# Fitting a minibinder to L-2,4-diaminobutyric acid acetyltransferase

A methionine stands out from a helix of bacterial L-2,4-diaminobutyric acid acetyltransferase, our target, offering a flexible, nonpolar side chain to a binder. Small alanines lie along the same helix, with loops and charged residues around them. The binder is a 63-residue miniprotein that meets this site with two helices.

Target sequence: MFRHPSIQDAPKIWRLVKESGILDLNSTYCYLILCKHFADTCLIADDNNELLAFVTGYRLPASQNSLFIWQIAVAEQARGRGLALSALKELLRRNAHHNVSFLETTVSPSNTASRALFMSLARDLNTELVEMPGFDESLFPTGNHESEPFIRLGPFDVKNLR

Starting binder sequence: SDEFNRQMLKLAREALERARAGSGVSRAELRSMLDILEDVGRKDGMTPEKRKVAEEIREVLNQ

This is the structural model for those sequences.
């Protein structure tokens, strides 16, 4: 079910992002780079070559015990199974050997579902969720993008996941 | 746990209120919130308050 992506997965991830209607669509090239060079901090749920869910992210270069989550989505046909939360937990387990003890992401104010997801993860990690100012609206040149507040979970021990 | 449930309900109600006001919550975002709320209910039990909000979200999604 869960595996790290390869470059062949990038077009499928791109399509899922496009179909979501709520995530910023990056170039296919961006997803190729993530799948090639950041595979260990990305995860996909795959069933018979059907992409059910994905997580993209990377460890912060200046704080390697922190995992940054860039995008996460679940395919329509796979909804209602808790795959987003399961994928996040699995990604953290697979990166335990890097002593990851913090998770960071951004969640726009209108995306209450993502905020709820990371609250659920924080509870399962038995840790706090802290929201901080992040990327202000003015940093988005088109002028029609919400701010992206930072959310940080931690410190946690992955062994406490249940 | 009490705090977790209170905050979860607050988020679900915010999503519902935005959807009813027509203020930019996509159906996909509302559907995602419902999925989270139902997953929490499967793990913790569905309180009357969570059930009511989930039902209201479903009603909006069925319109």
């Amino acid at each position: 079910m869960f595996r790290h992506p390869s470059i062949q997965d990038a077009p499928k991830i791109w399509r899922l992002v496009k179909e979501s209607g709520i995530l910023d669509l990056n170039s296919t090239y961006c997803y190729l780079i993530l799948c090639k060079h950041f595979a260990d901090t990305c995860l996909i749920a795959d069933d018979n070559n059907e992409l059910l869910a994905f997580v993209t992210g990377y460890r912060l270069p200046a704080s390697q015990n922190s995992l940054f989550i860039w995008q996460i989505a679940v395919a329509e046909q796979a909804r209602g199974r808790g795959l987003a939360l399961s994928a996040l937990k699995e990604l953290l387990r697979r990166n335990a050997h890097h002593n990851v003890s913090f998770l960071e992401t951004t969640v726009s104010p209108s995306n209450t579902a993502s905020r709820a997801l990371f609250m659920s993860l924080a509870r399962d990690l038995n840790t706090e969720l802290v929201e901080m100012p992040g990327f202000d609206e003015s940093l988005f040149p088109t002028g029609n993008h919400e701010s992206e507040p930072f959310i940080r979970l931690g410190p946690f021990d992955v062994k406490n996941l249940r | 746990s009490d705090e977790f449930n209170r905050q979860m309900l607050k988020l679900a109600r915010e999503a519902l209120e935005r959807a009813r006001a027509g203020s930019g919550v996509s159906r996909a975002e509302l559907r995602s919130m419902l999925d989270i709320l139902e997953d929490v209910g499967r793990k913790d039990g569905m309180t009357p308050e969570k059930r009511k909000v989930a039902e209201e979200i479903r009603e909006v999604l069925n319109q």

All structures and binding outcomes here come from computation, and none is measured.

At the start, binder helix 1 places F4, Q7, M8 and L11 around that methionine, target M119, while binder R18 reaches target S110. On helix 2, binder M33 and I36 cover target A113, A116 and L117. Binder R31, D35 and D44 form salt bridges with target E76, R79 and R123, respectively. Each trial edits the running best binder and is judged against it.

## 1. E29Q

On helix 2, E29Q has a positive predicted effect. Glutamine rests against target I22 just as glutamate does, so the benefit may come from removing a charge beside a nonpolar side chain. Elsewhere, binder E14 gains contact with target T112, and binder R18 loses its hydrogen bond to the backbone of target S110. E29Q is carried forward.

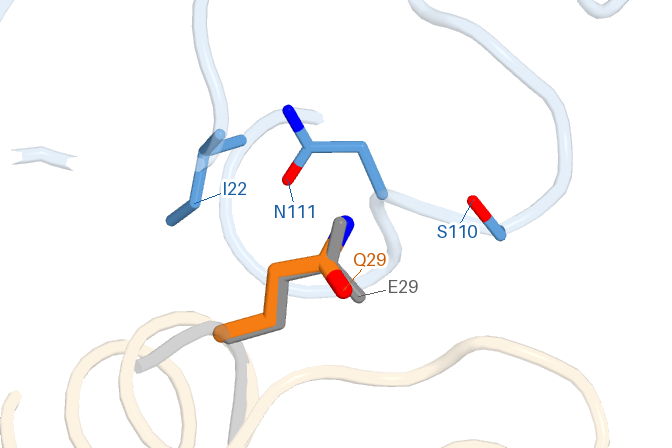
E29Q near target I22, S110 and N111, with the old side chain gray, the new one orange and target residues blue. These views use one predicted model apiece and draw its polar contacts as dashes; the text counts only contacts that most of the models share.

## 2. R27E, S32Q and I36V

The predicted effect of R27E, S32Q and I36V, all on helix 2, is negative. Neither residue at binder position 27 holds a contact with the target. Binder S32 only grazes target A113, whereas glutamine sits against it and hydrogen-bonds to target S114. The shorter V36 keeps target A116 and L117 but lets go of A113. The salt bridges to target E76 and R79 also disappear. No single edit can be blamed, and none is kept.

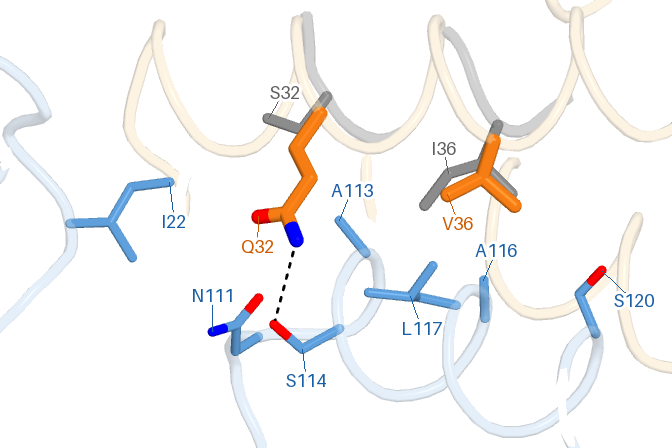
I36V and S32Q with target A113, S114, A116 and L117.

## 3. Q7V and M33I

Together, Q7V and M33I have a strongly negative predicted effect. In the running best, binder Q7 lies against target M119, and binder M33 against target A113 and A116. The variant cannot be placed reliably, so its contacts are unknown. Both new side chains branch at the beta carbon, which may cost reach and helix stability.

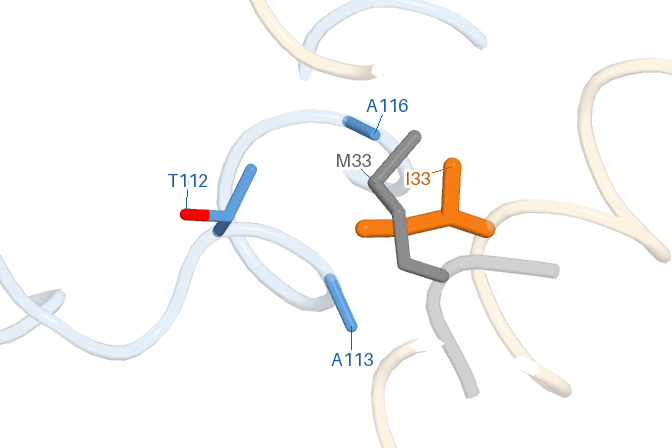
M33I with target T112, A113 and A116.

## 4. F4Y and S32Y

For F4Y with S32Y, the predicted effect is strongly negative. Binder F4 normally spans target M119, S120 and R123, while the small binder S32 skims target A113. The edits add a hydroxyl to the first and a whole ring to the second. Crowding is plausible, but there is no trustworthy binding geometry to confirm it.

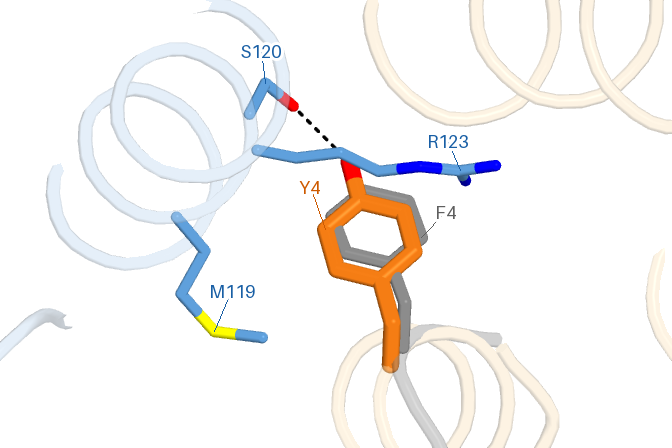
F4Y with target M119, S120 and R123.

## 5. F4Y, Q7L and S32D

Combining F4Y, Q7L and S32D gives a large negative predicted effect. Tyrosine keeps the phenylalanine's contacts and adds a hydrogen bond to target S120, and leucine, like glutamine, meets target M119. Binder D32 forms a salt bridge with target R79 as binder D35 loses its own. These contacts do not explain the drop. In general, a new polar bond need not repay the cost of stripping water from its partners.

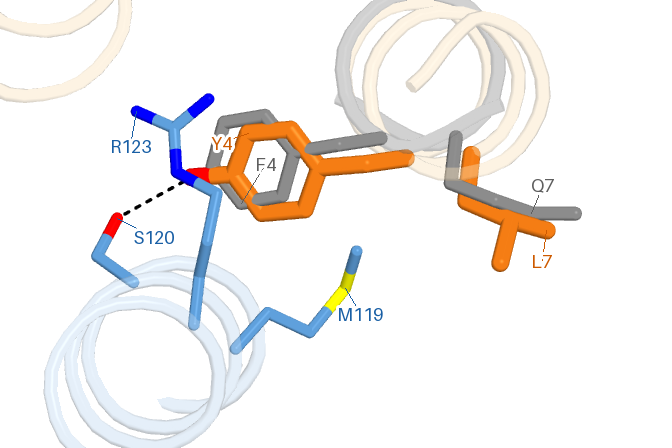
F4Y and Q7L with target M119, S120 and R123.

## 6. A15Q, R18Y and I36F

With A15Q, R18Y and I36F, the predicted effect is sharply negative. Beforehand, binder A15 brushes target T112, binder R18 leans on target S110, and binder I36 covers target A113, A116 and L117. Afterward, no dependable placement emerges. The added bulk may not fit, though the edits cannot be separated.

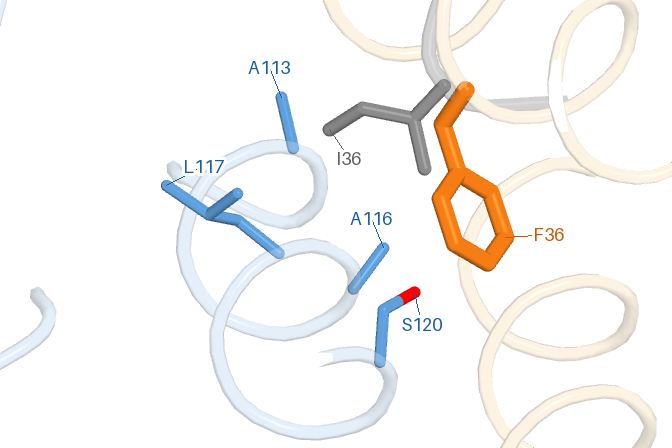
I36F, laid onto the earlier design's pose, with target A113, A116, L117 and S120.

## 7. R31Y

Alone, R31Y on helix 2 is neutral in its predicted effect. Arginine pairs with target E76 but also sits near the like charge of target R79. Tyrosine stays against R79 and gives up both attraction and repulsion, which may roughly cancel. Meanwhile binder D35 shifts from target R79 to G80, and binder Q29 gains a hydrogen bond to target N111. The running best still carries only E29Q.

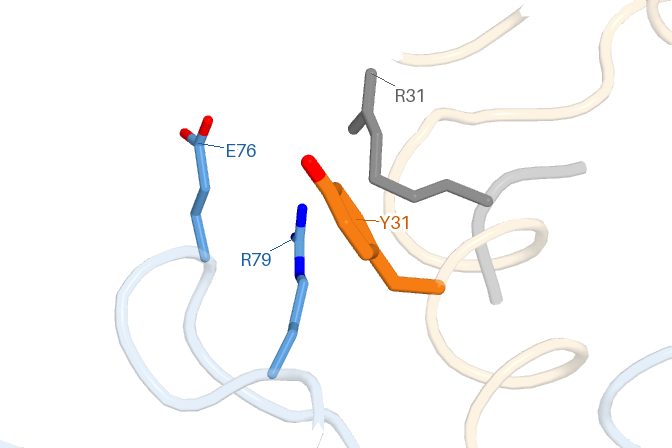
R31Y with target E76 and R79.

## 8. R18N

R18N, on helix 1, has a negative predicted effect. Arginine reaches target S110 in a loop, while asparagine makes no lasting target contact. Since this edit comes alone, it suggests that reaching this loop matters.

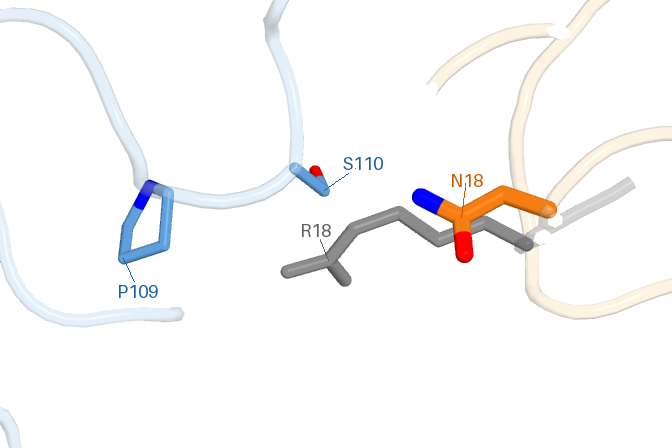
R18N with target P109 and S110.

## 9. F4M and M8I

The predicted effect of F4M and M8I is strongly negative. Binder F4 and M8, a turn apart on helix 1, both press on target M119, and M8 also meets target A116. The variant's position on the target is uncertain. Losing a flat ring while reshaping its neighbor may disrupt this nonpolar cluster.

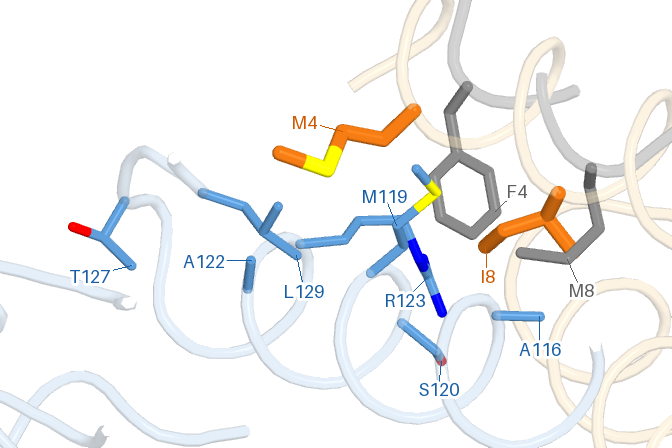
F4M and M8I with target A116, M119, S120 and R123.

## 10. R31Y, S32Q and I36V

When R31Y, S32Q and I36V come together, the predicted effect is positive. Binder Y31 lies along target R79 without arginine's repulsion or its salt bridge to target E76. Binder V36 withdraws from target A113, while the longer binder Q32 covers target A113 and L117. New hydrogen bonds join the backbone of binder L11 to target T112, and binder Q29 to target N111, although binder D35 loses its salt bridge.

All three edits are carried forward. R31Y is neutral alone, and the other two fare poorly alongside R27E, so the benefit appears to depend on the combination.

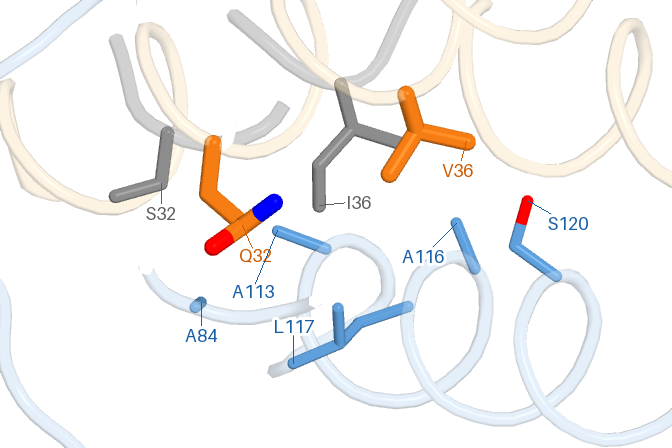
I36V and S32Q with target A84, A113, A116 and L117.

## 11. R18V and Y31F

R18V plus Y31F produces a large negative predicted effect. Phenylalanine preserves the contact with target R79, but valine falls short of target S110, and the hydrogen bond between binder L11 and target T112 goes. The lost reach echoes trial 8, though removing the tyrosine hydroxyl may also contribute.

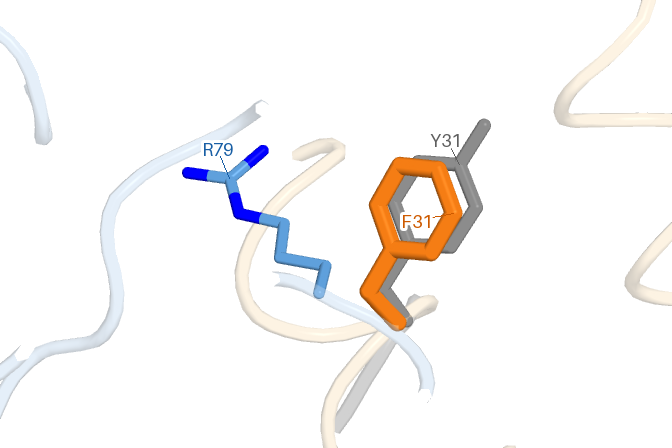
Y31F with target R79.

## 12. R18L, Q32V and K43D

The predicted effect is strongly negative for R18L, Q32V and K43D. Binder L18 hardly reaches target S110, and binder V32 keeps target A113 but loses L117. On helix 2, binder K43 pairs with target D124 while sitting near target K89. Aspartate instead pairs with target R123 and R162 but faces the like charge of D124. The reversal thus exchanges one repulsion for another, and the new salt bridges apparently cannot offset the losses.

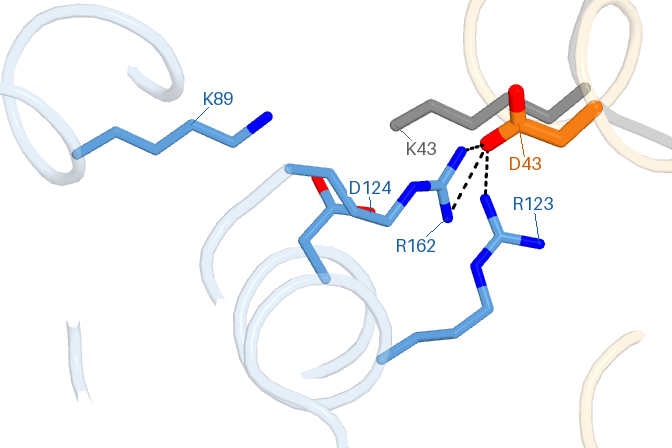
K43D with target K89, R123, D124 and R162.

## 13. M8I and A15L

On helix 1, M8I and A15L have a positive predicted effect. Isoleucine keeps target A116 and M119 but releases S120. Leucine lightly touches target T112, as alanine does, and also A113. Binder R18 regains its hydrogen bond to the backbone of target S110, while binder V36 loses target L117. A subtle reseating of the helix may explain the gain. Both edits join the running best, showing that M8I, also present in trial 9, is acceptable in this setting.

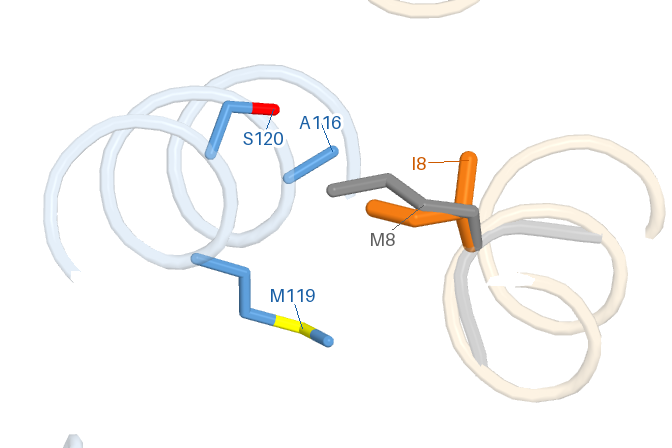
M8I with target A116, M119 and S120.

## 14. F4I and I8F

Swapping residues through F4I and I8F has a negative predicted effect. Binder F8 adds contact with target S120, but binder I4 loses S120 and only skims target M119 and R123. A ring at position 8 seems not to replace one at position 4.

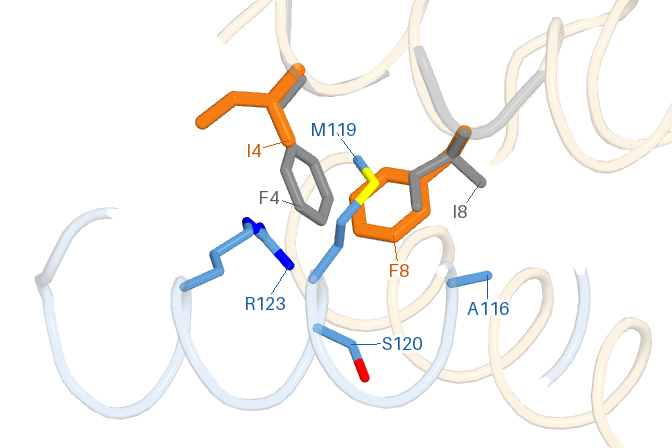
I8F and F4I with target A116, M119, S120 and R123.

## 15. Q32D and M33I

For Q32D with M33I, the predicted effect is negative. Binder D32 loses target L117 and scarcely meets A113. Binder M33 spans target T112, A113 and A116, whereas isoleucine retains only A113. Both replacements have less reach, probably leaving the target helix less well covered.

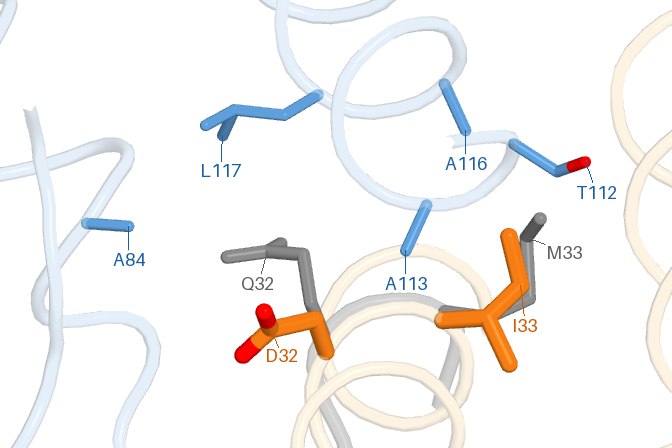
M33I and Q32D with target T112, A113, A116 and L117.

## 16. E14D, Q29M and V36M

E14D, Q29M and V36M yield a negative predicted effect. On helix 1, binder D14 loses glutamate's faint contact with target T112. Binder M29 keeps target I22 and adds N111, while binder M36 keeps target A116 and adds L85 and L117. The contacts broaden, so they offer no clear explanation.

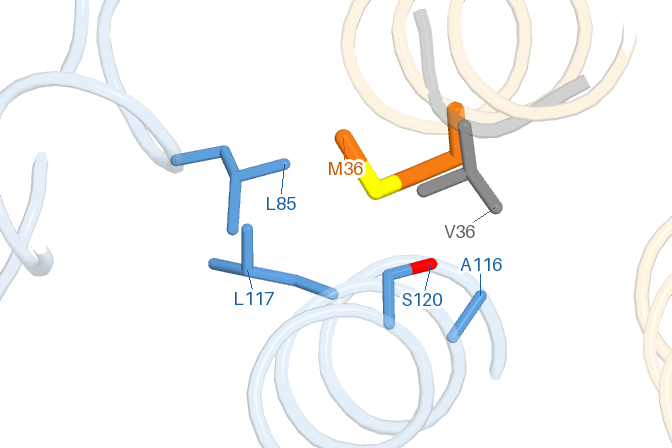
V36M with target L85, A116, L117 and S120.

## 17. L11T, Q29F and V40Q

A strongly negative predicted effect follows from L11T, Q29F and V40Q. Binder T11 still touches target T112 but loses the backbone hydrogen bond to it, along with contact with target R115 and A116. Binder F29 spreads from target I22 onto N111 and A113, while binder M33 loses target T112 and A113. Binder position 40 remains marginal. The smaller residue at 11 may leave a gap, and the ring may displace M33.

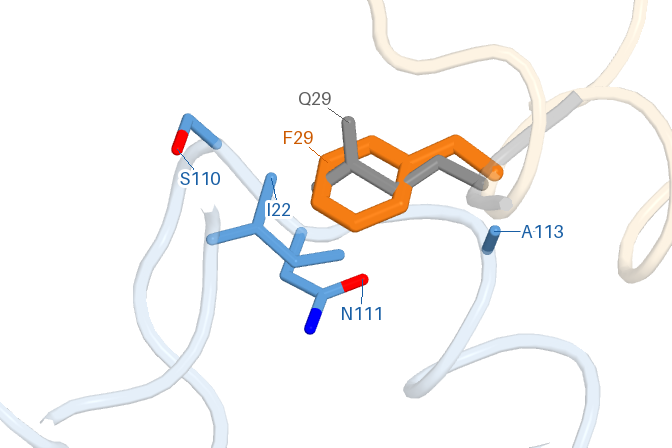
Q29F with target I22, S110, N111 and A113.

## 18. E38R

The predicted effect of E38R, on helix 2, is neutral. Glutamate has no stable target contact, whereas arginine hydrogen-bonds to the backbone of target G80. Restraining a flexible side chain may cost about as much as that bond returns. The edit is not kept.

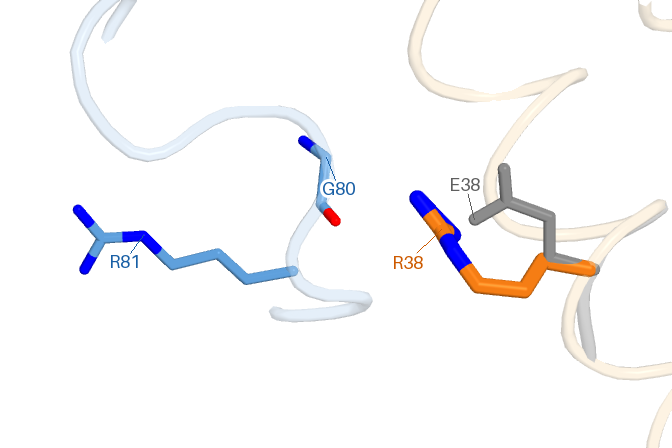
E38R with target G80 and R81.

## What this target wants from a binder

The overall best is the design from trial 13, carrying M8I, A15L, E29Q, R31Y, S32Q and I36V. It is predicted to be far better than the start, and its interface is modelled with confidence.

Final binder sequence: SDEFNRQILKLARELLERARAGSGVSRAQLYQMLDVLEDVGRKDGMTPEKRKVAEEIREVLNQ

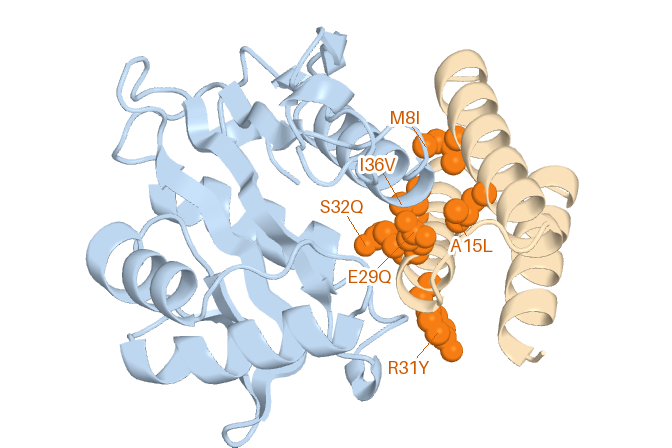
The final complex, with the target pale blue, the binder pale orange and side chains that differ from the start as orange spheres.

On binder helix 1, the predictions favor nonpolar cover for the target helix from T112 to R123: phenylalanine at 4, leucine at 11, and isoleucine at 8 together with leucine at 15. They also favor arginine at 18, reaching target S110. Every variant replacing F4 or R18 fares worse, though only R18N is tested alone.

On binder helix 2, they favor neutral glutamine at 29 beside target I22, and flexible methionine at 33 over target A113 and A116. Tyrosine at 31, glutamine at 32 and a compact valine at 36 are favored as a set. At the edges, binder D35 hydrogen-bonds to the backbone of target G82, and binder K43 and D44 pair with target D124 and R123, although no trial isolates their value.

Mostly on the evidence of combined edits, the predictions disfavor shorter side chains at binder positions 11, 18 and 33, large nonpolar ones at 29 and 36, and aspartate, valine or tyrosine at 32. An extra hydrogen bond or salt bridge is no assurance of better predicted binding, so preserving the close fit along the target helix comes first.